Fitting a minibinder to 6-carboxy-5,6,7,8-tetrahydropterin synthase

The site on this Fusobacteriales enzyme posed a mixed chemical problem. Nonpolar side chains from helices and strands lay among histidines, acids and exposed backbone, so a partner had to cover greasy surface while accommodating the polar groups beside it. Nothing was assayed: all structures and effects on binding here were a model's predictions.

Target sequence: MLINKKFKFDAAHLLPNHKGQCKNLHGHTYKLIVTCKGTMQNIGTSEGMIMDFSDLKKIIEDEIIKKFDHAFIVGTDSETEKDILRVLKKHNLKILELKNRSTAENISKYIFKKLKEVLLKKNIKLIEVTLYETETSFVRYAEE

Starting binder, 65 residues: GEEEELEELAEEIEEGIEVLIKILKEMQKKGAPGKAMAKVLRELVELLELRREVRAALEEARRRQ

Predicted starting complex, target first:
Amino acid sequence: MLINKKFKFDAAHLLPNHKGQCKNLHGHTYKLIVTCKGTMQNIGTSEGMIMDFSDLKKIIEDEIIKKFDHAFIVGTDSETEKDILRVLKKHNLKILELKNRSTAENISKYIFKKLKEVLLKKNIKLIEVTLYETETSFVRYAEE
Amino acid sequence: GEEEELEELAEEIEEGIEVLIKILKEMQKKGAPGKAMAKVLRELVELLELRREVRAALEEARRRQ
């Protein structure tokens, strides 16, 4: 049985061009869809459910949404972004650091890897993360 | 002269940076749209680039003294 849960978060990210200019600085209201698979429960208040949707919601909110929402997403592998990151940290602005450029592909991969271990501990297999930057632009990331 | 004018510009840039940081903090706190946050962040990035240029020009002007 596959289960899907949808979330939204606002964030801004920097993708420097080849000259390190700020021309690729964008903000989005992202839509996140988390697709899981598990065994239906046979006892307790969750009988007939793979997982209570409120439990899944809380896990994803705590691990992803609360950290990403209204954050500046900054890559740490770029010299261009290091100077900006230093300023944002100095002034205690909310940031989310990535090892790679903050593309939708890399953000979706980060989210998948972060959630995989937590959900597995709850006997839920993470199948896929879908991330929309706009209504028509999205990526899907899966490992197995 | 040129050095004094550059020093005044450097001070104005620092004040602008402080204002933009304050605005960004309020936007994060109040839940502004990502697009709006990106616009202000872009202004901050541009101002940081200008600061770097002014500091280099100021260092050059002082070296020629």
């Amino acid at each position: 049985m596959l289960i899907n849960k949808k979330f939204k978060f606002d964030a801004a990210h920097l993708l420097p061009n080849h000259k390190g200019q700020c021309k690729n600085l964008h903000g989005h209201t992202y839509k996140l869809i988390v697709t899981c698979k598990g065994t239906m429960q046979n006892i307790g208040t969750s009988e007939g459910m793979i997982m209570d949707f409120s439990d899944l919601k809380k896990i994803i909110e705590d691990e992803i949404i609360k950290k990403f929402d209204h954050a500046f997403i900054v890559g740490t592998d770029s010299e261009t972004e290091k100077d900006i990151l230093r300023v944002l940290k100095k002034h205690n602005l909310k940031i989310l650091e990535l090892k790679n450029r903050s593309t939708a592909e890399n953000i979706s991969k980060y989210i998948f890897k972060k959630l995989k271990e937590v959900l597995l501990k709850k006997n839920i297999k993470l199948i896929e993360v879908t991330l929309y930057e706009t209504e028509t632009s999205f990526v899907r990331y899966a490992e197995e | 002269g040129e050095e004094e004018e550059l020093e005044e510009l450097a001070e104005e840039i620092e004040e602008g940076i402080e204002v933009l940081i304050k605005i960004l903090k309020e936007m994060q706190k109040k839940g502004a749209p990502g697009k709006a946050m990106a616009k202000v962040l872009r202004e901050l990035v541009e101002l940081l680039e200008l600061r770097r240029e002014v500091r280099a020009a100021l260092e050059e002007a002082r070296r020629r003294q």

The binder met the site with two helices and their connecting loop. Each candidate made paired swaps in the running best, initially this starting design.

1. A32K/L41E. Binder Ala32, in the loop, hydrogen-bonded through its backbone to target His70, and Leu41, in helix 2, lay against target Leu25 and Phe72. The candidate came out far behind in the prediction. Lys32 kept the bond and Glu41 kept the same neighbors. Placing a carboxylate among nonpolar side chains probably cost it water without compensation, though the lysine may have contributed.

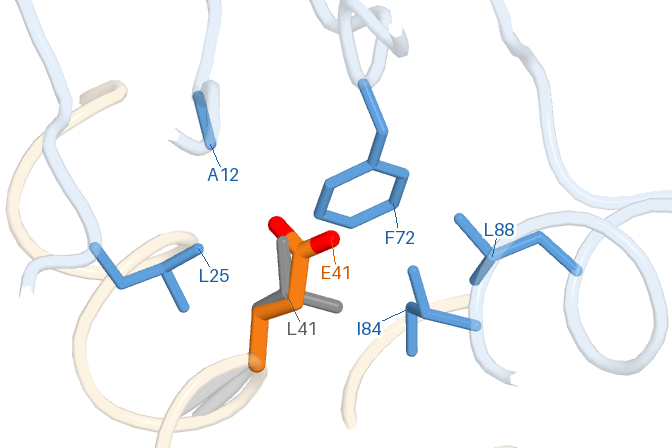
L41E among target Leu25, Phe72, Ile84 and Leu88, with the old side chain gray, the new one orange and target residues blue. Here and below, any dashes link polar atoms that lie close in one sampled model; some don't hold up in repeat predictions, and the text doesn't count them.

2. M37I/L48F. Both sites lay in helix 2, where Met37 touched target Ala11, His70 and Phe72, and Leu48 touched target Val87. The prediction put this pair far behind, with no reliable binding arrangement. Branched isoleucine may have fitted poorly where flexible methionine had reached, or the phenyl ring may have been too bulky.

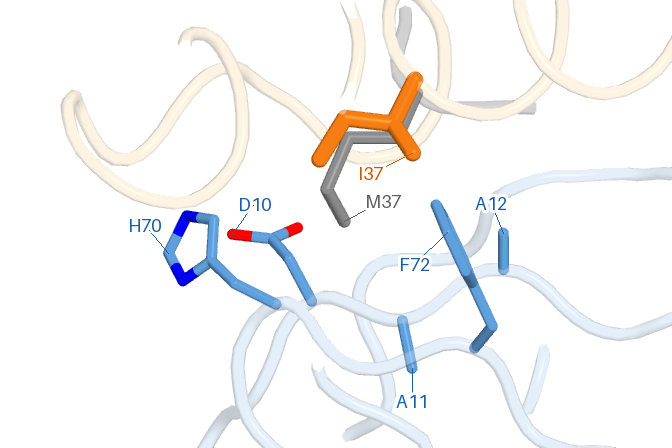
M37I beside target Ala11, His70 and Phe72.

3. I21L/A38L. Ile21, in helix 1, rested on target His91, and Ala38, in helix 2, on target His26. This candidate fell far behind in the prediction and could not be placed with confidence. Crowding where only a methyl group had sat was plausible, although neither swap was tested alone.

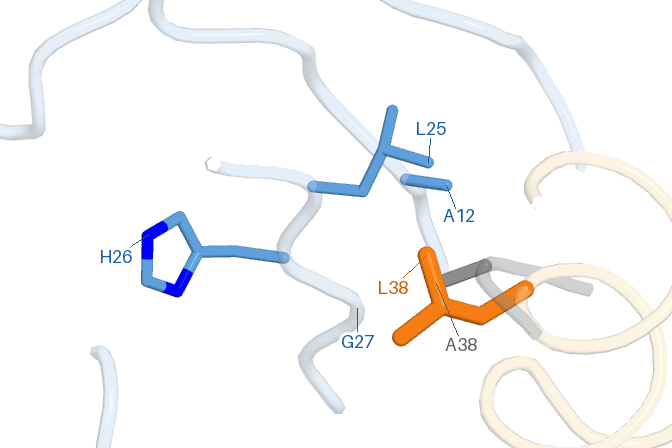
A38L near target Leu25, His26 and Gly27.

4. I21F/R51N. Ile21 met target His91, while Arg51, in helix 2, only grazed target Val87. The result came out behind in the prediction. Phe21 spread across target Val87, Leu88, His91 and Leu93, Asn51 made no lasting contact, and binder Lys25 stopped packing against His91. The ring may have gained its reach at its neighbor's expense.

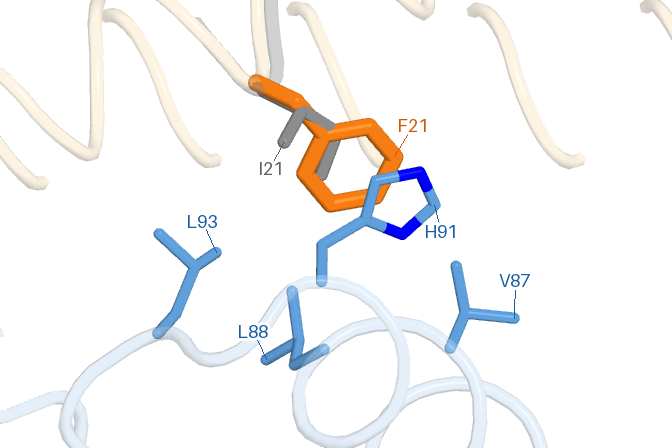
I21F with target Val87, Leu88, His91 and Leu93.

5. K25F/M37G. Lys25, in helix 1, hydrogen-bonded to the backbone of target His91 and lay along His91 and Leu93. Met37 covered target Ala11, His70 and Phe72. In the prediction the candidate finished far behind, without a dependable pose. Glycine probably left a cavity and loosened the helix, while phenylalanine could not supply lysine's side-chain hydrogen bond.

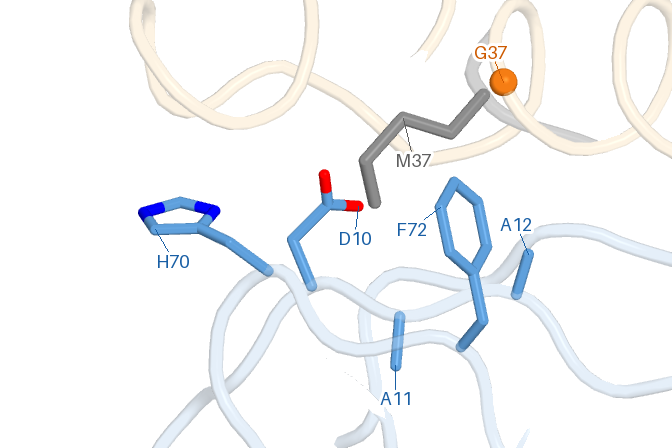
M37G near target Ala11, His70 and Phe72.

6. G34A/R51E. Gly34, early in helix 2, made a backbone hydrogen bond to target Asp10, and Arg51 brushed target Val87. The pair came out level in the prediction and was not kept. Ala34 traded the bond for packing against target Asp10, Gly27 and His28, while Glu51 found no steady partner. There appeared to be room for a methyl group at 34.

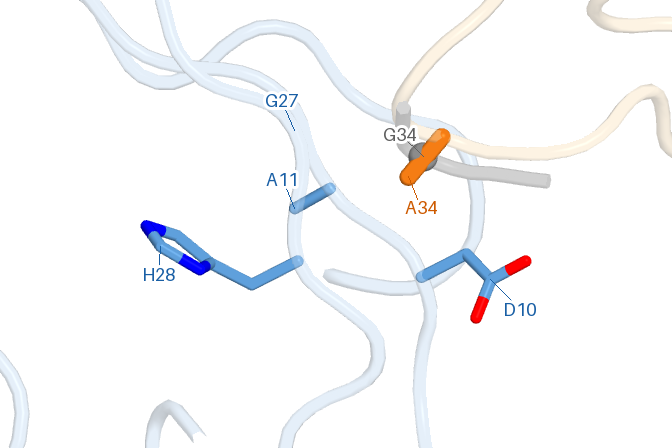
G34A beside target Asp10, Gly27 and His28.

7. L41F/L48V. Leu41 sat against target Leu25 and Phe72, and Leu48 against target Val87. The prediction showed little change, and the starting design remained the running best. Phe41 extended to target Ile84 and Leu88 as well, and Val48 shifted onto target Asp83 and Ile84. This nonpolar patch seemed able to accept a phenyl ring, though the pair brought no net gain.

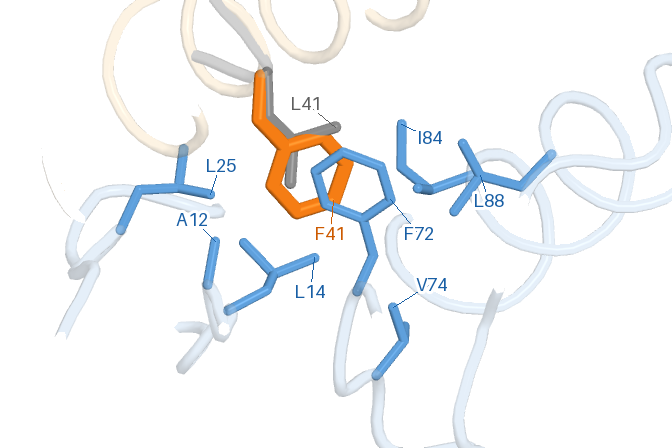
L41F among target Leu25, Phe72, Ile84 and Leu88.

8. G34A/L48V. Gly34 bonded to target Asp10, and Leu48 leaned on target Val87. This combination came out ahead in the prediction and became the running best. Ala34 nestled against target Asp10, Gly27 and His28, Val48 met target Asp83 and Ile84, and binder Glu49 reached target Thr80. Alanine may have steadied the helix while the shorter valine let it settle. Each swap had earlier appeared in a level pair, so neither earned sole credit.

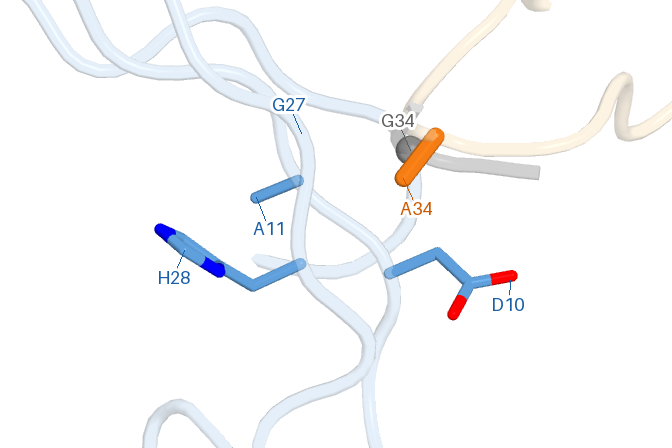
G34A against target Asp10, Ala11, Gly27 and His28.

9. A32R/V48R. Ala32 held its backbone bond to target His70, and Val48 touched target Asp83 and Ile84. The candidate slipped behind in the prediction. Arg32 preserved the bond. Arg48 formed a salt bridge with target Asp83 and lay on Val87, but also approached target Arg86. Repulsion and the lost Ile84 contact may have outweighed the new ion pair.

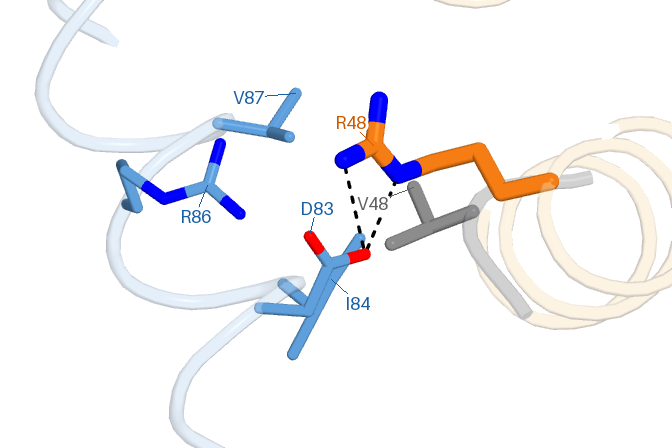
V48R near target Asp83, Ile84, Arg86 and Val87.

10. K25E/E49V. Lys25 bonded to the backbone of target His91 and packed against His91 and Leu93, while Glu49, in helix 2, touched target Thr80. The prediction placed the pair behind. Glu25 retained only Leu93, and Val49 scarcely reached Thr80. A negative charge probably suited the carbonyls at the end of the target's helix poorly, though the weakened contact at 49 could also have mattered.

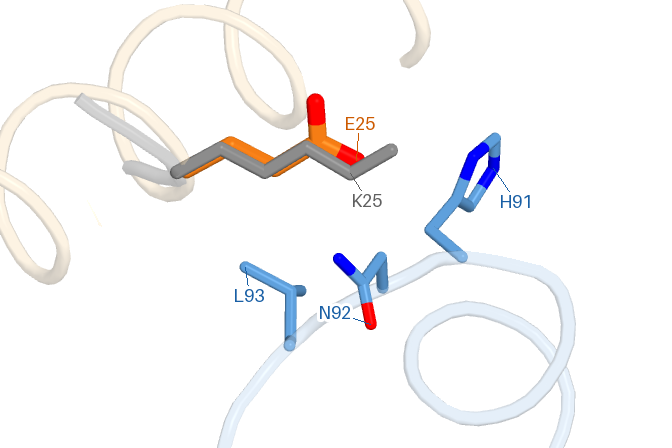
K25E beside target His91, Asn92 and Leu93.

11. K35E/R42K. In helix 2, Lys35 skimmed target Gly27, while Arg42 lay on target Leu25 and hydrogen-bonded to the backbones of target Lys23 and Leu25. The candidate drew level in the prediction and was set aside. Glu35 stayed peripheral, and Lys42 kept the packing without the bonds, suggesting that those bonds added little.

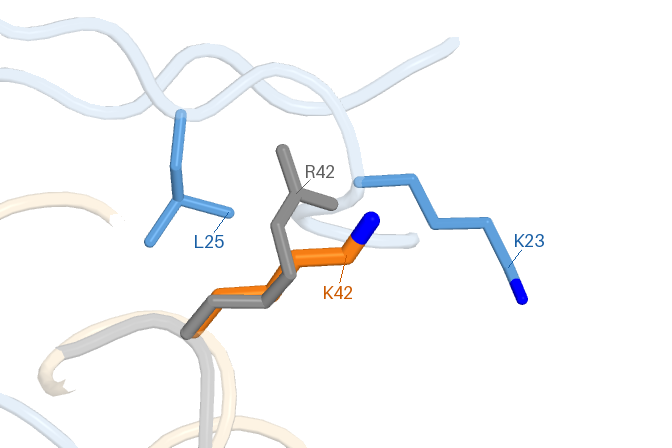
R42K with target Lys23 and Leu25.

12. I21A/R42K. Ile21 now touched target His91 and Leu93, and Arg42 still held the backbones of target Lys23 and Leu25. Coming out ahead in the prediction, this candidate became the running best. Ala21 kept only His91, and Lys42 simply packed on Leu25. Binder Glu18, Leu24 and Leu44 gained contact with target His91, Leu93 and Val87, respectively, while binder Lys25 let go of His91. Since R42K had been in a level pair, the smaller residue at 21 was the likelier cause, perhaps by letting the helices reseat.

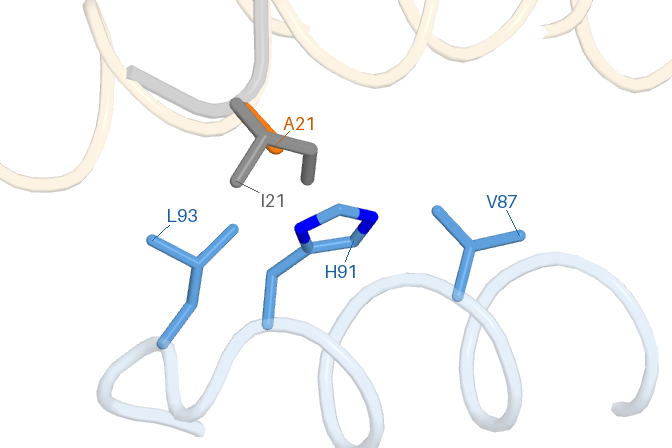
I21A near target Val87, His91 and Leu93.

13. A34F/L41W. Ala34 fitted against target Asp10, Gly27 and His28, and Leu41 against target Leu25 and Phe72. The pair ended up behind in the prediction. Phe34 moved to target Asp10, Ala11, Ala12 and His70, and Trp41 met target Ala12, Phe72, Ile84 and Leu88. Binder Gln28 lost its bond to His70 and its packing on Phe72, suggesting that the added bulk had disturbed the neighboring fit.

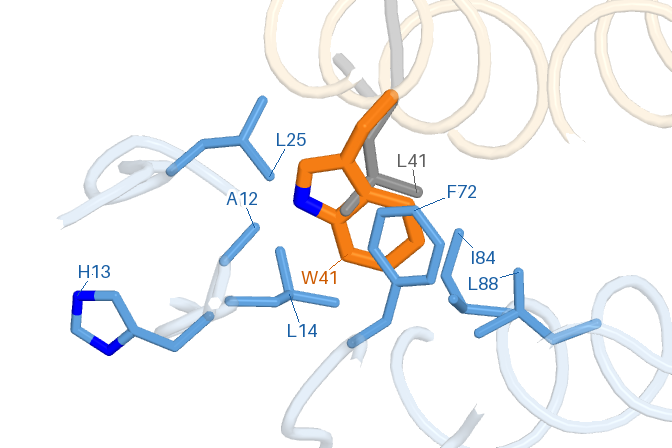
L41W among target Ala12, Leu25, Phe72, Ile84 and Leu88.

14. K30D/A32S. Lys30, ending helix 1, had no regular target partner, and Ala32 bonded through its backbone to target His70. The prediction was essentially unchanged, and neither swap was kept. Asp30 stayed clear of the target, and Ser32 maintained the bond, as expected for a main-chain interaction.

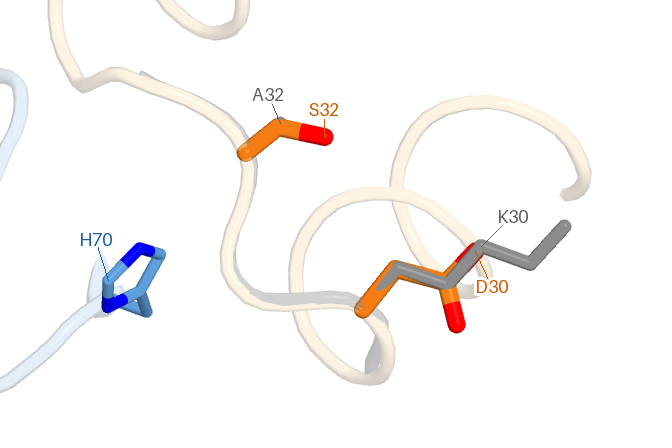
A32S and K30D, shown with target His70.

15. L41N/L44G. Leu41 covered target Leu25 and Phe72, while Leu44, a helical turn along, covered target Val87. This candidate landed far behind in the prediction, and no credible complex emerged. Losing both leucines probably stripped helix 2 of needed nonpolar surface, and glycine may also have destabilized it.

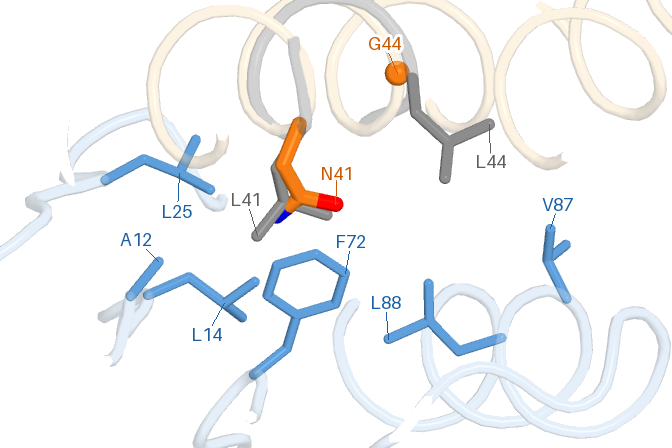
L41N and L44G, laid onto the earlier design's pose, near target Leu25, Phe72, Val87 and Leu88.

16. A32S/A61I. Ala32 made its backbone bond to target His70, and Ala61, late in helix 2, had no steady contact. The prediction left the pair level, so the running best stood. Serine again kept the bond, and Ile61 remained off the interface, where it presumably had little influence.

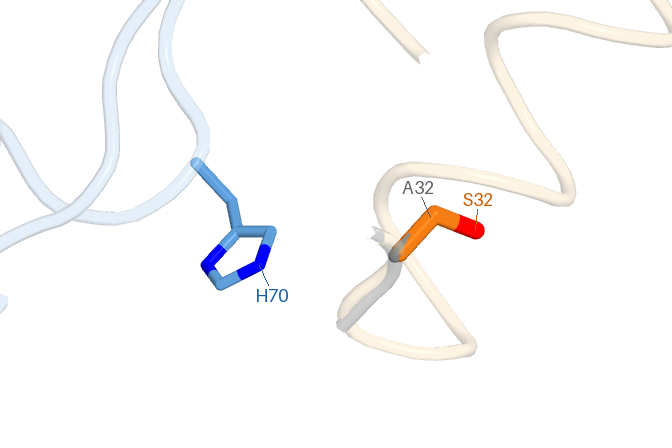
A32S beside target His70.

17. G31K/E49P. Loop residue Gly31 bonded through its backbone to target His70, while Glu49 bonded to the backbone of target Cys22 and touched Thr80. The candidate came out even in the prediction and was not adopted. Lys31 kept its bond, packed against His70 and formed a salt bridge with target Asp69. Pro49 lost its contacts, and binder Leu44 and Arg52 released target Val87 and Thr80, respectively. Gains at the loop may have offset losses along the helix.

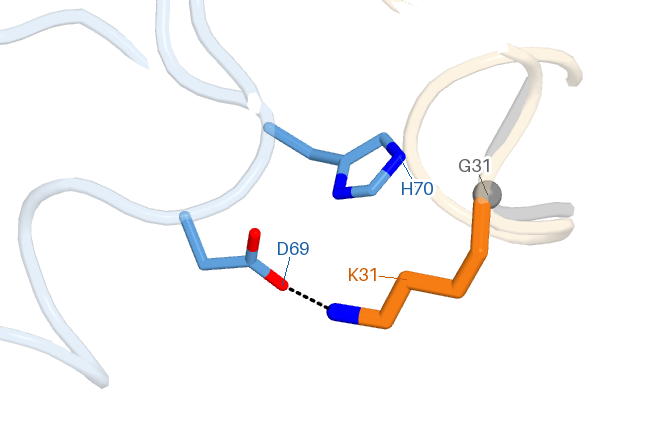
G31K with target Asp69 and His70.

18. A32L/V48R. Ala32 bonded to target His70, and Val48 rested on target Asp83, Ile84 and Val87. The prediction left this candidate far behind. Leu32 kept the backbone bond, but the binder shifted, with Arg48 lying on Val87 and hydrogen-bonding to target His91. The long, charged side chain probably could not reproduce valine's compact fit, although leucine may have shared responsibility.

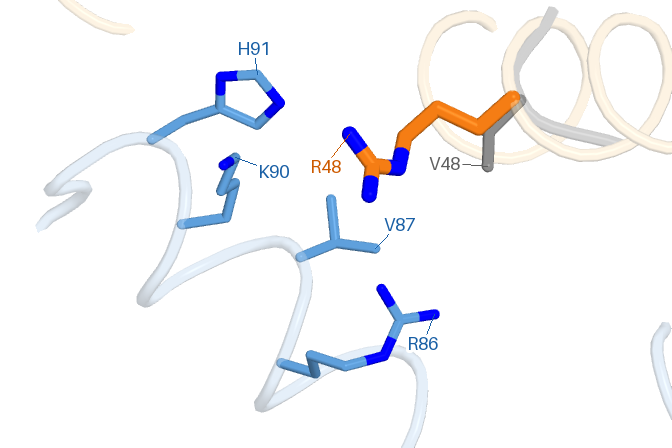
V48R near target Arg86, Val87, Lys90 and His91, with the old binder laid onto the new pose.

Candidate 12 was the overall best, carrying I21A/G34A/R42K/L48V. It came out ahead of the start in the prediction, with a confidently modelled interface.

Final binder: GEEEELEELAEEIEEGIEVLAKILKEMQKKGAPAKAMAKVLKELVELVELRREVRAALEEARRRQ

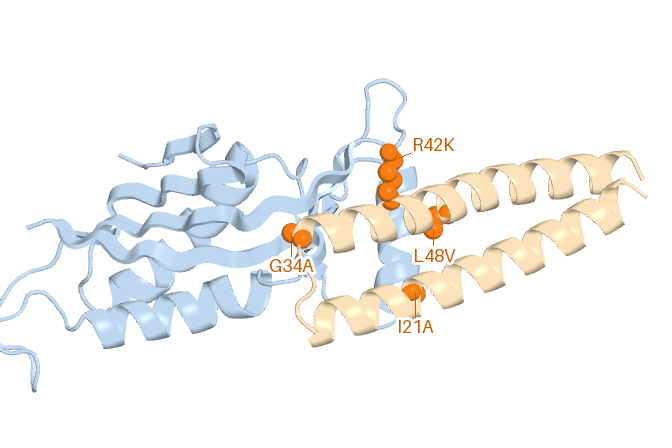
The final complex, with the target pale blue, the binder pale orange and side chains that differ from the start as orange spheres.

The predictions favored a nonpolar center, with binder Leu24, Met37 and Leu41 around target Phe72, and Leu44, Val45 and Val48 along target Ile84 and Val87. They favored small side chains at close approaches: alanine at 21 by target His91, at 34 by Gly27 and His28, and at 38 by His26. Polar anchors persisted at the edges, where binder Gln28 bonded to the backbones of target His70 and Lys94, the loop backbone at 31 and 32 held His70, and Arg52 paired with target Asp83. Alanine or serine suited position 32, and lysine sufficed at 42.

Although swaps always came in pairs, the predictions argued against polar or charged residues at 41, replacing Met37 or Lys25, arginine at 48, and added bulk at 21, 34 or 38. They favored a close, compact fit over side chains that merely reached more of the target.